# Side-chain replacements in a nanobody against a MerR-type protein

The target was a bacterial HTH merR-type domain-containing protein.

Target sequence: MSQEILYTVPQLSKELAITERTIRFYESKNLIKPKRVGSTRIFNYKDRARLLIILRAKKLGFSLKEIKTYLDLYEVEPSQKIQSKNALKAISHRLFQLEDQKKEINIIIKELKSLKKDIVKTLEHS

Starting nanobody, numbered sequentially along the chain: EVQLQASGGGLVQPGGSLRLSCAASGIIVSNYLMSWYRQAPGKQREVVATINFLGRTAYQDSVEGRFTISRDMAKNTVYLQMNSLKPEDTAVYFCNAIGAFILLGEYWGQGTQVTVSS

Co-folded model of the target and the binder:
């Protein structure tokens, strides 16, 4: 195990295009738990993978609590197949939420367009 | 099948410019963390520029201000615009795509040679 790839905060910041403050923030929220050698944080391949998961899930609109739940399952589940099934469940739930929000947004858009049309006509005929 | 086709390398004089392209197939580049790496003879491969899932960019200190990473969603392509090139930028440049969360995958393109000499 002497050849395990290890990363520092500056290295991950450059490789993942996130600030060092963001990495420390995720540590403070217990989303990642790097080892410490003195005052220096040392990240391994699993820590890098967890950061990548966090970034992707944040883009998709998952909350930090939802991300932590997934990461806790990812940590204890060795099977890629089961990890993929858990990921599929989370994606399906998020898709359902987004489709529902899309329907609500479309309703509001239609109402606003109708109101705008009515106001314009009122201004033209009054 | 995922393929990353890197191109745009060549021989250029110091102070010149090149634009590298990484055309992707089998993935959608905005769903991946995309990076350019380089490897000079006798040196380890090092990250040069990254654009992450959120569109945020980061650069190696020695190229910041001179290089710009970007992506074109219509062409599914990632670019590295390299300006004010220096002899120390001479290397083979590789594009890299990293997936996360749901489908873990890391993909590398074949390198394209950049040579900066008079």
């Amino acid at each position: 195990m002497s050849q395990e790839i290890l990363y520092t905060v500056p290295q991950l910041s450059k490789e993942l295009a996130i600030t060092e403050r963001t990495i420390r923030f995720y540590e403070s929220k217990n989303l990642i738990k790097p080892k410490r050698v003195g005052s220096t944080r040392i990240f391994n391949y699993k820590d890098r993978a967890r950061l990548l998961i966090i970034l992707r899930a944040k883009k998709l609109g998952f909350s930090l609590k939802e991300i932590k739940t997934y990461l806790d399952l990812y940590e204890v589940e060795p099977s890629q197949k089961i990890q993929s099934k858990n990921a599929l469940k989370a994606i399906s739930h998020r898709l359902f939420q987004l489709e529902d929000q899309k329907k609500e947004i479309n309703i509001i858009i239609k109402e606003l367009k109708s109101l705008k049309k009515d106001i314009v006509k009122t201004l033209e005929h009054s | 099948e995922v393929q990353l086709q890197a191109s745009g390398g060549g021989l250029v004089q110091p102070g010149g410019s090149l634009r590298l392209s990484c055309a992707a197939s089998g993935i959608i580049v905005s769903n991946y963390l995309m990076s350019w790496y380089r490897q000079a003879p006798g040196k380890q491969r090092e990250v040069v520029a990254t654009i992450n899932f959120l569109g945020r960019t980061a650069y190696q200190d020695s190229v910041e201000g001179r290089f710009t990473i970007s992506r074109d969603m219509a062409k599914n392509t990632v670019y590295l615009q390299m300006n004010s090139l220096k002899p120390e930028d001479t290397a083979v440049y590789f594009c890299n795509a990293i997936g996360a969360f749901i489908l873990l995958g890391e993909y590398w393109g074949q390198g394209t040679q950049v040579t900066v000499s008079s």

Nothing was measured in the laboratory, and every structure and outcome described here was computed.

1. The replacements I102V and L103R, both in CDR3, were together predicted to improve binding. Ile102 had lain against the target's Ala87 and Ile91, whereas the shorter valine rested on Ser84 in the same helix. Leu103 had made no lasting contact, and the arginine only grazed the target's Gln80. A charged side chain may suit this apparently exposed position better than leucine, but the contacts did not clearly explain the gain. This variant became the parent sequence.

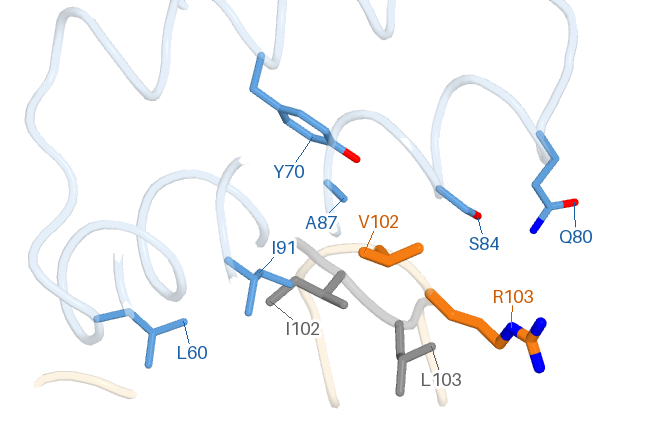
I102V and L103R near the target's Gln80, Ser84, Ala87 and Ile91, with old side chains in gray, new ones in orange and target residues in blue. Only one of the repeated predictions is pictured each time, with dashes for its possible hydrogen bonds; the description keeps to bonds found in a majority of the models.

2. A variant combining N52S in CDR2 with F101I in CDR3 scored below the parent sequence and was set aside. Asn52 had hydrogen-bonded to the target's backbone at Leu16 and Ala17, which the shorter serine scarcely reached. The Phe101 ring had nestled among the target's Arg56, Ala57, Phe62 and Ile91, while isoleucine packed only against Leu60. Either loss could have accounted for the result.

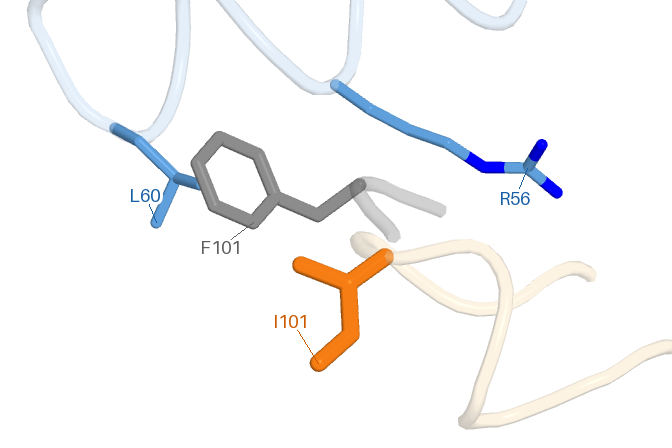
F101I beside the target's Arg56 and Leu60, with the old binder laid onto the new pose.

3. T57N, in CDR2, left predicted binding essentially unchanged. Threonine and asparagine alike merely brushed the target's Ala17, so this peripheral position probably had little to gain or lose from an exchange of small polar side chains. Thr57 was retained.

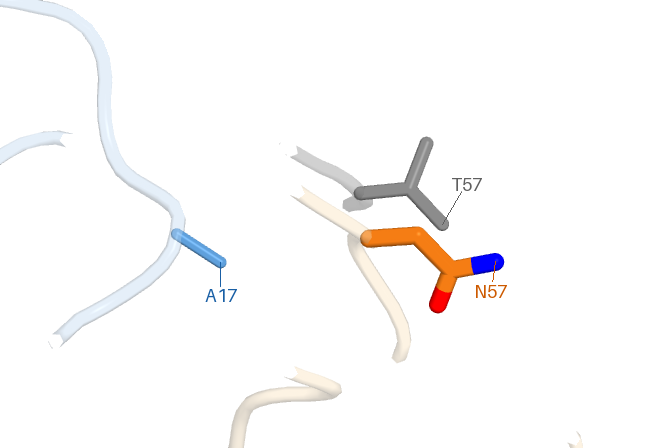
T57N beside the target's Ala17.

4. The CDR1 replacement N31E was predicted to strengthen binding. Asn31 had both packed against and hydrogen-bonded to the target's Arg56, and glutamate kept the packing without that bond. No salt bridge appeared, and the binder's Phe53 stopped packing on the target's Lys59, so the contacts offered no direct explanation. A negative charge may simply have suited a helix bearing Arg56, Lys58 and Lys59. Glu31 entered the parent sequence.

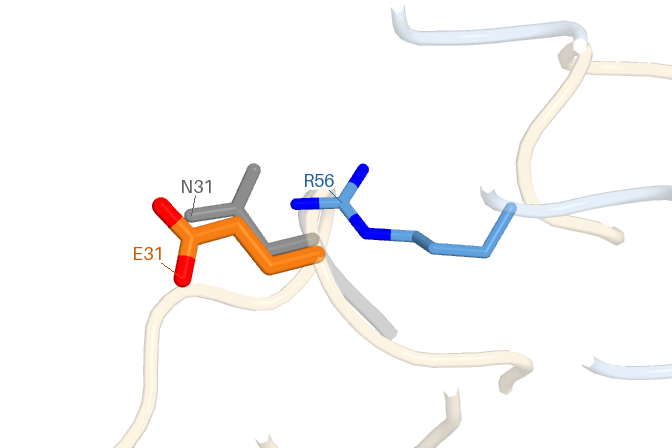
N31E beside the target's Arg56.

5. G99E and L104V, introduced together in CDR3, were favored by the calculation. Position 99 had no persistent contact as either glycine or glutamate. Leu104 had also lacked one in the parent sequence, but valine settled against the target's Ala49 and Ile53, a nonpolar patch suited to a compact branched side chain. The backbone of the binder's Ala100 gained a hydrogen bond to the target's Arg56, and that of Phe101 gained one to Tyr70, although Glu31 no longer packed on Arg56. The loop seemed better seated, an effect that could not be assigned to either replacement alone. Both were carried forward.

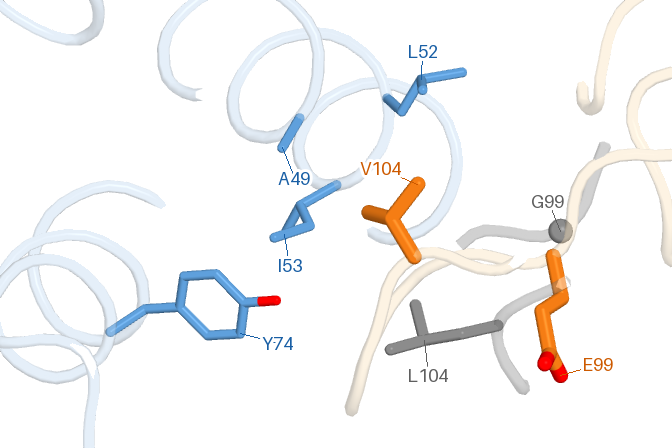
G99E and L104V with the target's Ala49, Leu52, Ile53 and Tyr74.

6. F101T was predicted to impair binding. In the parent sequence, Phe101 occupied a largely hydrophobic pocket formed by the target's Arg56, Ala57, Leu60, Phe62, Tyr70, Ala87 and Ile91. Threonine made only glancing contact with the target's Ile53 and Tyr70, and the backbone hydrogen bonds from binder positions 100 and 101 disappeared. The small, polar side chain probably left the pocket underfilled and the loop less firmly placed. Phe101 was kept.

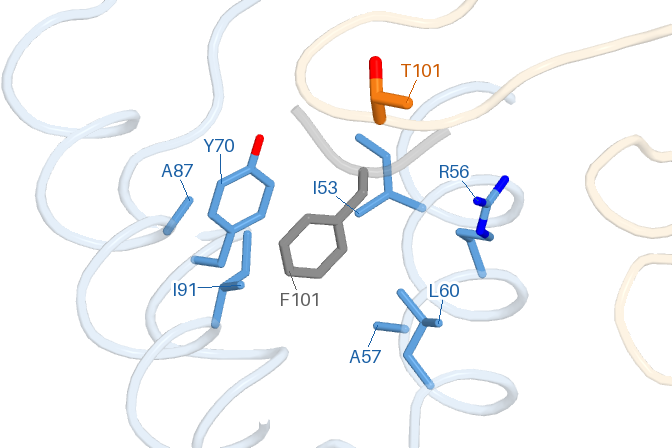
F101T among the target's Ile53, Arg56, Ala57, Leu60, Tyr70, Ala87 and Ile91.

7. With Y59Q in CDR2, the variant scored about level with the parent sequence and was not adopted. Tyr59 had hydrogen-bonded to the target's Lys14 through its own backbone, and glutamine did the same. A bond made by the main chain can survive a change of side chain, which likely explains the tolerance.

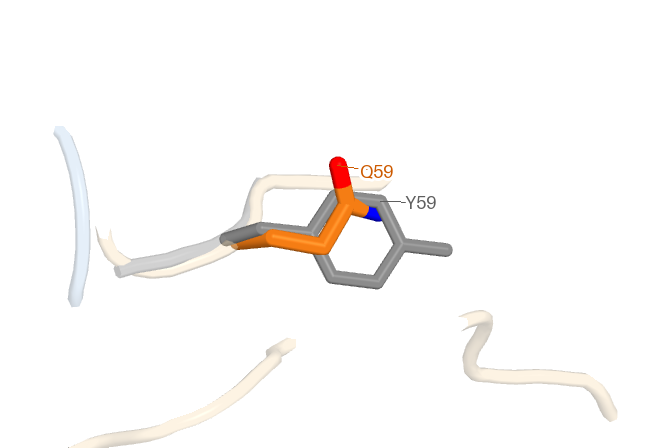
Y59Q, with no target residue close enough to be drawn.

8. F101I, this time on its own, was predicted to weaken binding. Isoleucine only skimmed the target's Arg56, Tyr70 and Ile91 in the pocket that phenylalanine had filled. The backbone hydrogen bonds from binder positions 100 and 101 were again lost, as was the packing of Val104 on the target's Ile53. Since isoleucine is strongly hydrophobic, the result suggested that the pocket also needed the reach and flat shape of a ring. The parent sequence stood.

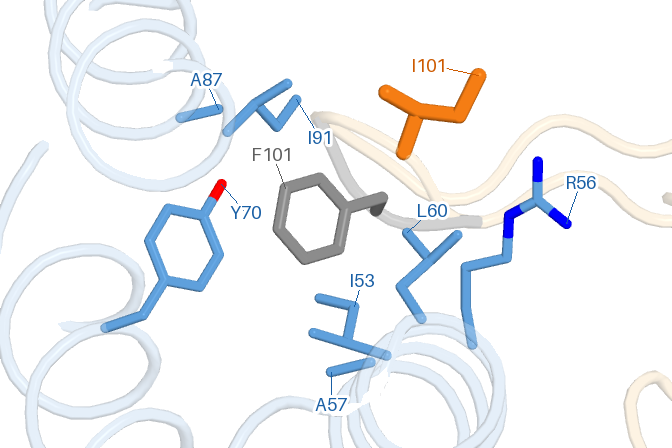
F101I among the target's Ile53, Arg56, Ala57, Leu60, Tyr70, Ala87 and Ile91.

9. The pair L33Y in CDR1 and F53L in CDR2 scored far below the parent sequence and was dropped. Leu33 had rested on the target's Leu16, and the larger tyrosine reached its Leu52 and Leu55 as well. Those two leucines had been partners of the binder's Phe53, whose replacement gave them up and packed on the target's Arg56 and Lys59. The binder's Ala100 also lost its backbone hydrogen bond to Arg56. Covering the same hydrophobic patch from another position was apparently no substitute for the original fit, though the share of each replacement remained unknown.

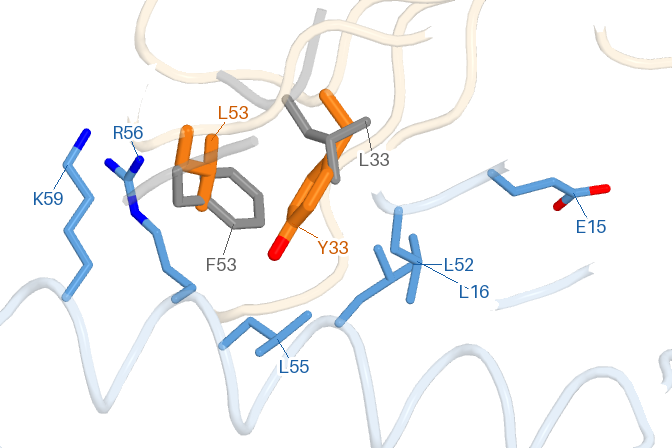
L33Y and F53L with the target's Leu16, Leu52, Leu55, Arg56 and Lys59.

10. L54F and A58S, both in CDR2, made no appreciable difference to predicted binding. Phenylalanine preserved the packing of Leu54 on the target's Lys58 and Lys59 and added Leu55. Serine, like alanine, lay against the target's Lys14 and Ala17, and it also hydrogen-bonded to the Lys14 backbone. The added contacts brought no net benefit, perhaps because burying a hydroxyl costs it bonds to water and a ring gains little at an exposed edge. Neither replacement was kept.

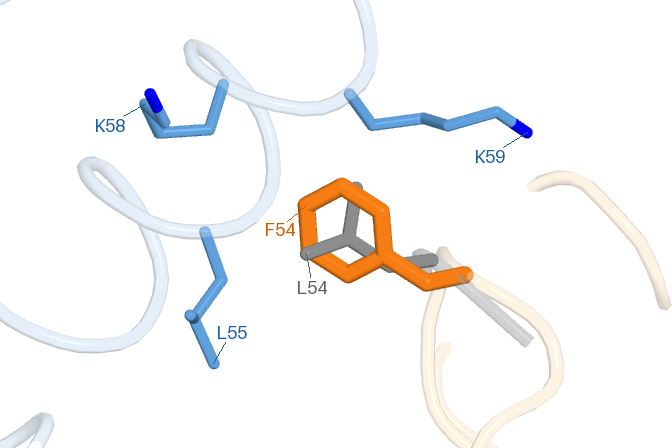
L54F beside the target's Leu55, Lys58 and Lys59.

11. Combining L33F with T57P was predicted to impair binding severely. Phe33 added the target's Leu52 to the existing contact with Leu16, while proline, like Thr57, hardly met the target's Ala17. Nearby, the binder's Thr50 lost its hydrogen bond to the target's Lys14 backbone and its packing on Leu16. The ring may have crowded this region, or proline may have distorted CDR2 by restricting its backbone. The parent sequence was retained.

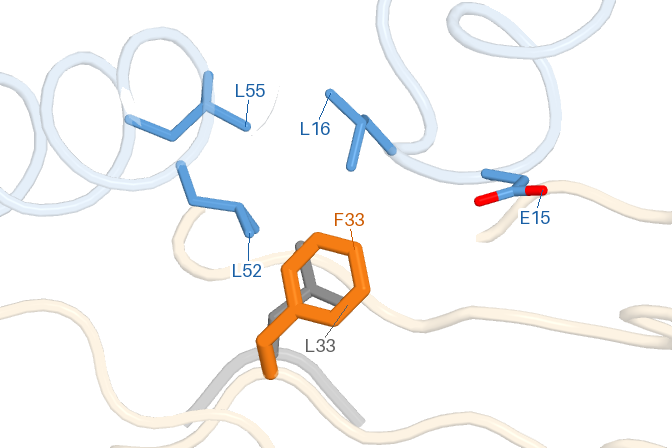
L33F with the target's Glu15, Leu16, Leu52 and Leu55.

12. L33N together with F101I was strongly disfavored by the calculation and went no further. Asparagine had only a tenuous hold on the target's Leu16, where leucine had packed. Ile101 kept the backbone hydrogen bond to the target's Tyr70 but none of the ring's packing. New interactions, including a salt bridge from the binder's Glu99 to the target's Arg56, did not compensate. Because F101I alone had cost less in the same parent sequence, the polar residue at position 33 probably added a penalty of its own.

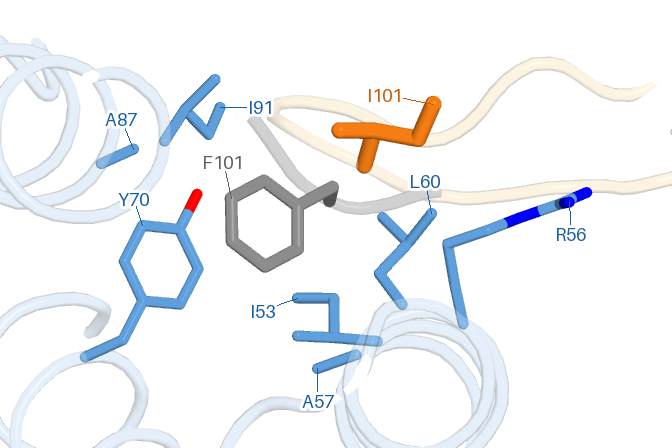
F101I with the target's Ile53, Arg56, Ala57, Leu60, Tyr70, Ala87 and Ile91.

13. The CDR3 replacements I98M and R103E were predicted to weaken binding and were not retained. Methionine packed on the target's Leu52, as isoleucine had. Arg103 had lightly touched the target's Tyr74, Gln80 and Gln83, whereas glutamate had no stable partner. Between these positions, the binder's Ala100 lost its hydrogen bond to the target's Arg56, Phe101 its packing on Tyr70, and Val102 its packing on Ala87. Either the more flexible methionine or the charge reversal could have unsettled the loop.

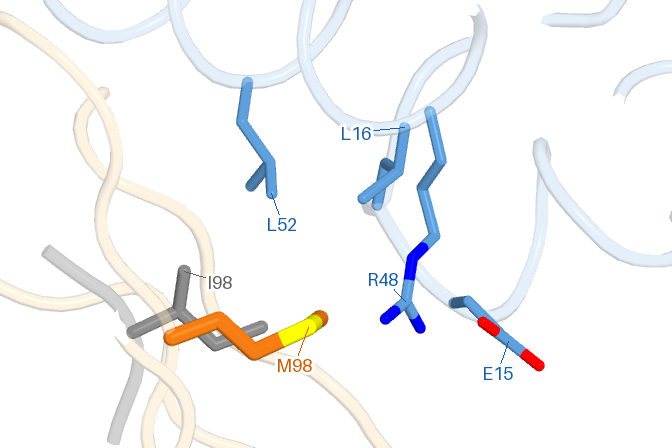
I98M with the target's Glu15, Leu16, Arg48 and Leu52.

14. T50L, a single replacement in CDR2, scored far below the parent sequence. Thr50 had hydrogen-bonded to the target's backbone at Lys14 and Glu15, near the end of a helix, where carbonyl groups often lack partners. Leucine still packed on the target's Glu15, Leu16 and Ala17 but had no hydroxyl to supply those bonds. The binder's framework residue Val47 also lost its packing on Lys14 and Glu15. The site appeared to need a small hydrogen-bonding side chain, and threonine stayed.

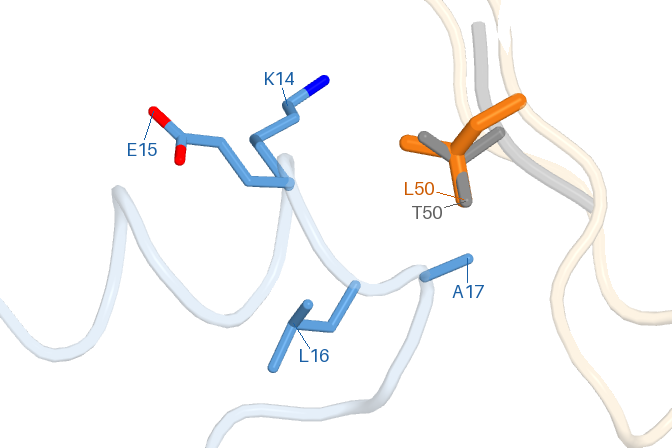
T50L against the target's Lys14, Glu15, Leu16 and Ala17.

15. For L33S with T50G, the calculation predicted much weaker binding. Serine made only slight contact with the target's Leu16, the former partner of Leu33, and glycine gave up both the hydrogen bonds and the close packing of Thr50. The target's Lys14 also lost its bond to the backbone of the binder's Tyr59 and its salt bridge with Asp61. Shrinking both side chains probably left this part of the interface hollow. The variant was discarded.

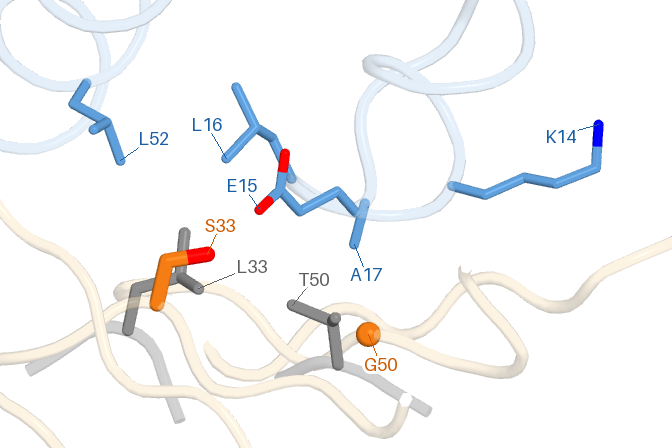
L33S and T50G with the target's Lys14, Glu15, Leu16, Ala17 and Leu52.

16. A variant carrying N52F and V102Q was heavily disfavored and left the parent sequence in place. No reliable pose was obtained, so its contacts could not be described. In the parent sequence, Asn52 had bonded to the target's backbone at Leu16 and Ala17, and Val102 had packed on the target's Ala87. A bulky ring unable to make those bonds was a plausible cause, but the polar glutamine could also have contributed.

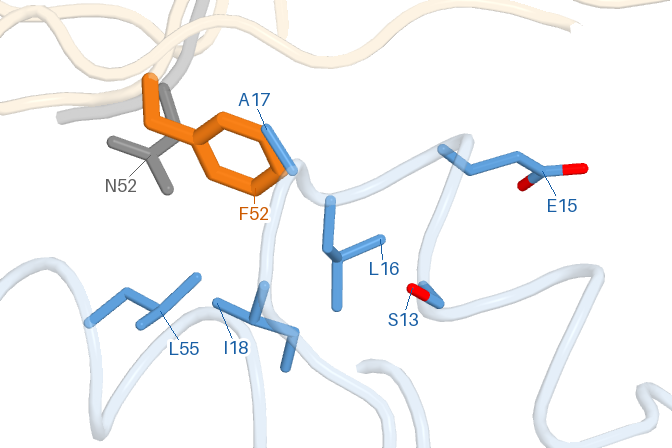
N52F near the target's Leu16, Ala17 and Ile18, with the variant laid onto the earlier design's pose.

17. A100D and V102P, flanking Phe101, were predicted to impair binding greatly and were not carried forward. Aspartate kept alanine's packing on the target's Leu52 and formed a salt bridge with Arg56, but the backbone hydrogen bond to that arginine vanished. Proline left the target's Ala87, where valine had packed, and just grazed Tyr70. The binder's Phe101 in turn lost its packing on the target's Ala57 and Leu60. The salt bridge seemingly could not offset a disturbed loop, whichever replacement had disturbed it.

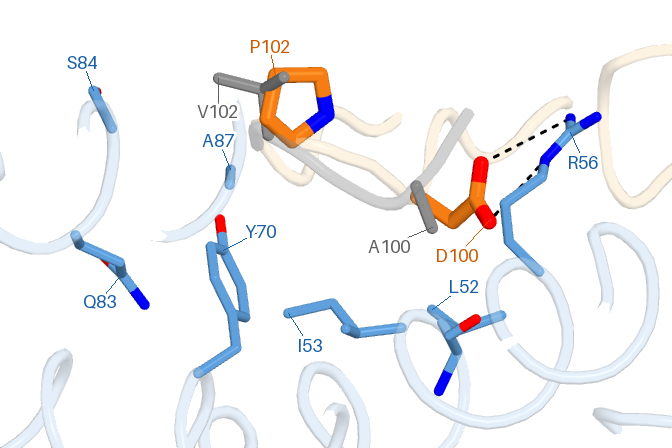
A100D and V102P with the target's Leu52, Arg56, Tyr70 and Ala87.

18. N52L combined with F101L scored far below the parent sequence and was set aside. The complex could not be modelled with confidence, leaving the new contacts unknown. A leucine side chain could offer neither the hydrogen bonds of the binder's Asn52 nor the broad ring of Phe101, so the variant probably compromised two separate anchors at once.

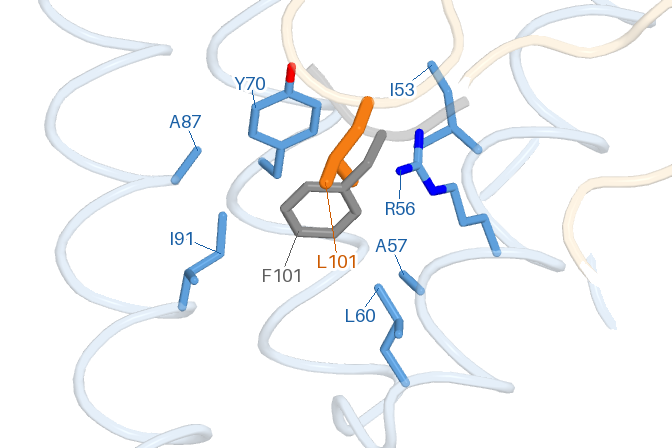
F101L with the target's Ile53, Arg56, Ala57, Leu60, Tyr70, Ala87 and Ile91.

The best design overall was variant 5, which carried N31E, G99E, I102V, L103R and L104V. It scored far above the starting nanobody, and its interface was predicted with confidence.

Final sequence: EVQLQASGGGLVQPGGSLRLSCAASGIIVSEYLMSWYRQAPGKQREVVATINFLGRTAYQDSVEGRFTISRDMAKNTVYLQMNSLKPEDTAVYFCNAIEAFVRVGEYWGQGTQVTVSS

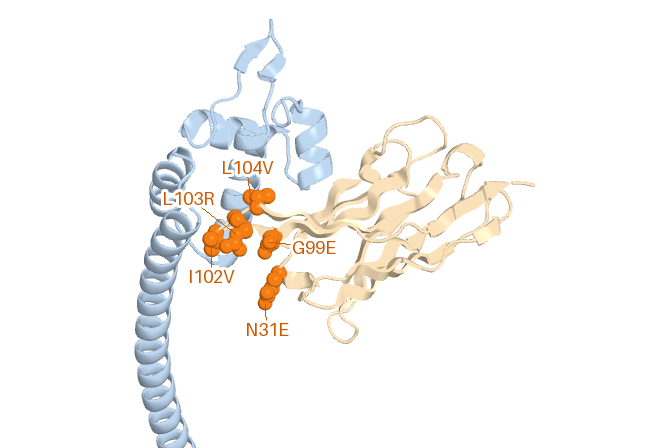
The whole final complex, with the target in pale blue, the binder in pale orange and the side chains that differ from the start as orange spheres.

The predictions favored a binder with two main anchors. One was polar, with Thr50 and Asn52 hydrogen-bonding to the target's backbone from Lys14 to Ala17, supported by a salt bridge from the binder's Asp61 to Lys14. The other was the ring of Phe101, seated in the pocket around the target's Leu60, Phe62, Tyr70 and Ile91. Single replacements supported the importance of Thr50 and Phe101, while the evidence for Asn52 came only from pairs.

Between the anchors, the preferred design covered the target's Leu16, Leu52 and Leu55 with the nonpolar Leu33, Phe53, Ile98 and Ala100. Glutamate at binder position 31, near the target's Arg56, was favored on its own. Valines at 102 and 104, Glu99 and Arg103 were favored within pairs, and the unchanged Glu106 formed a salt bridge with the target's Arg48. Binder positions 54, 57, 58 and 59 tolerated modest changes without gain.

The calculation argued against smaller, nonaromatic side chains at binder position 101 and against losing the hydrogen-bonding groups at 50 and 52. It also disfavored every variant with an aromatic or polar residue at 33 or a new proline in a binding loop, although these always came with a second replacement. Added contacts, even salt bridges, did not rescue predicted binding when an anchor was disturbed.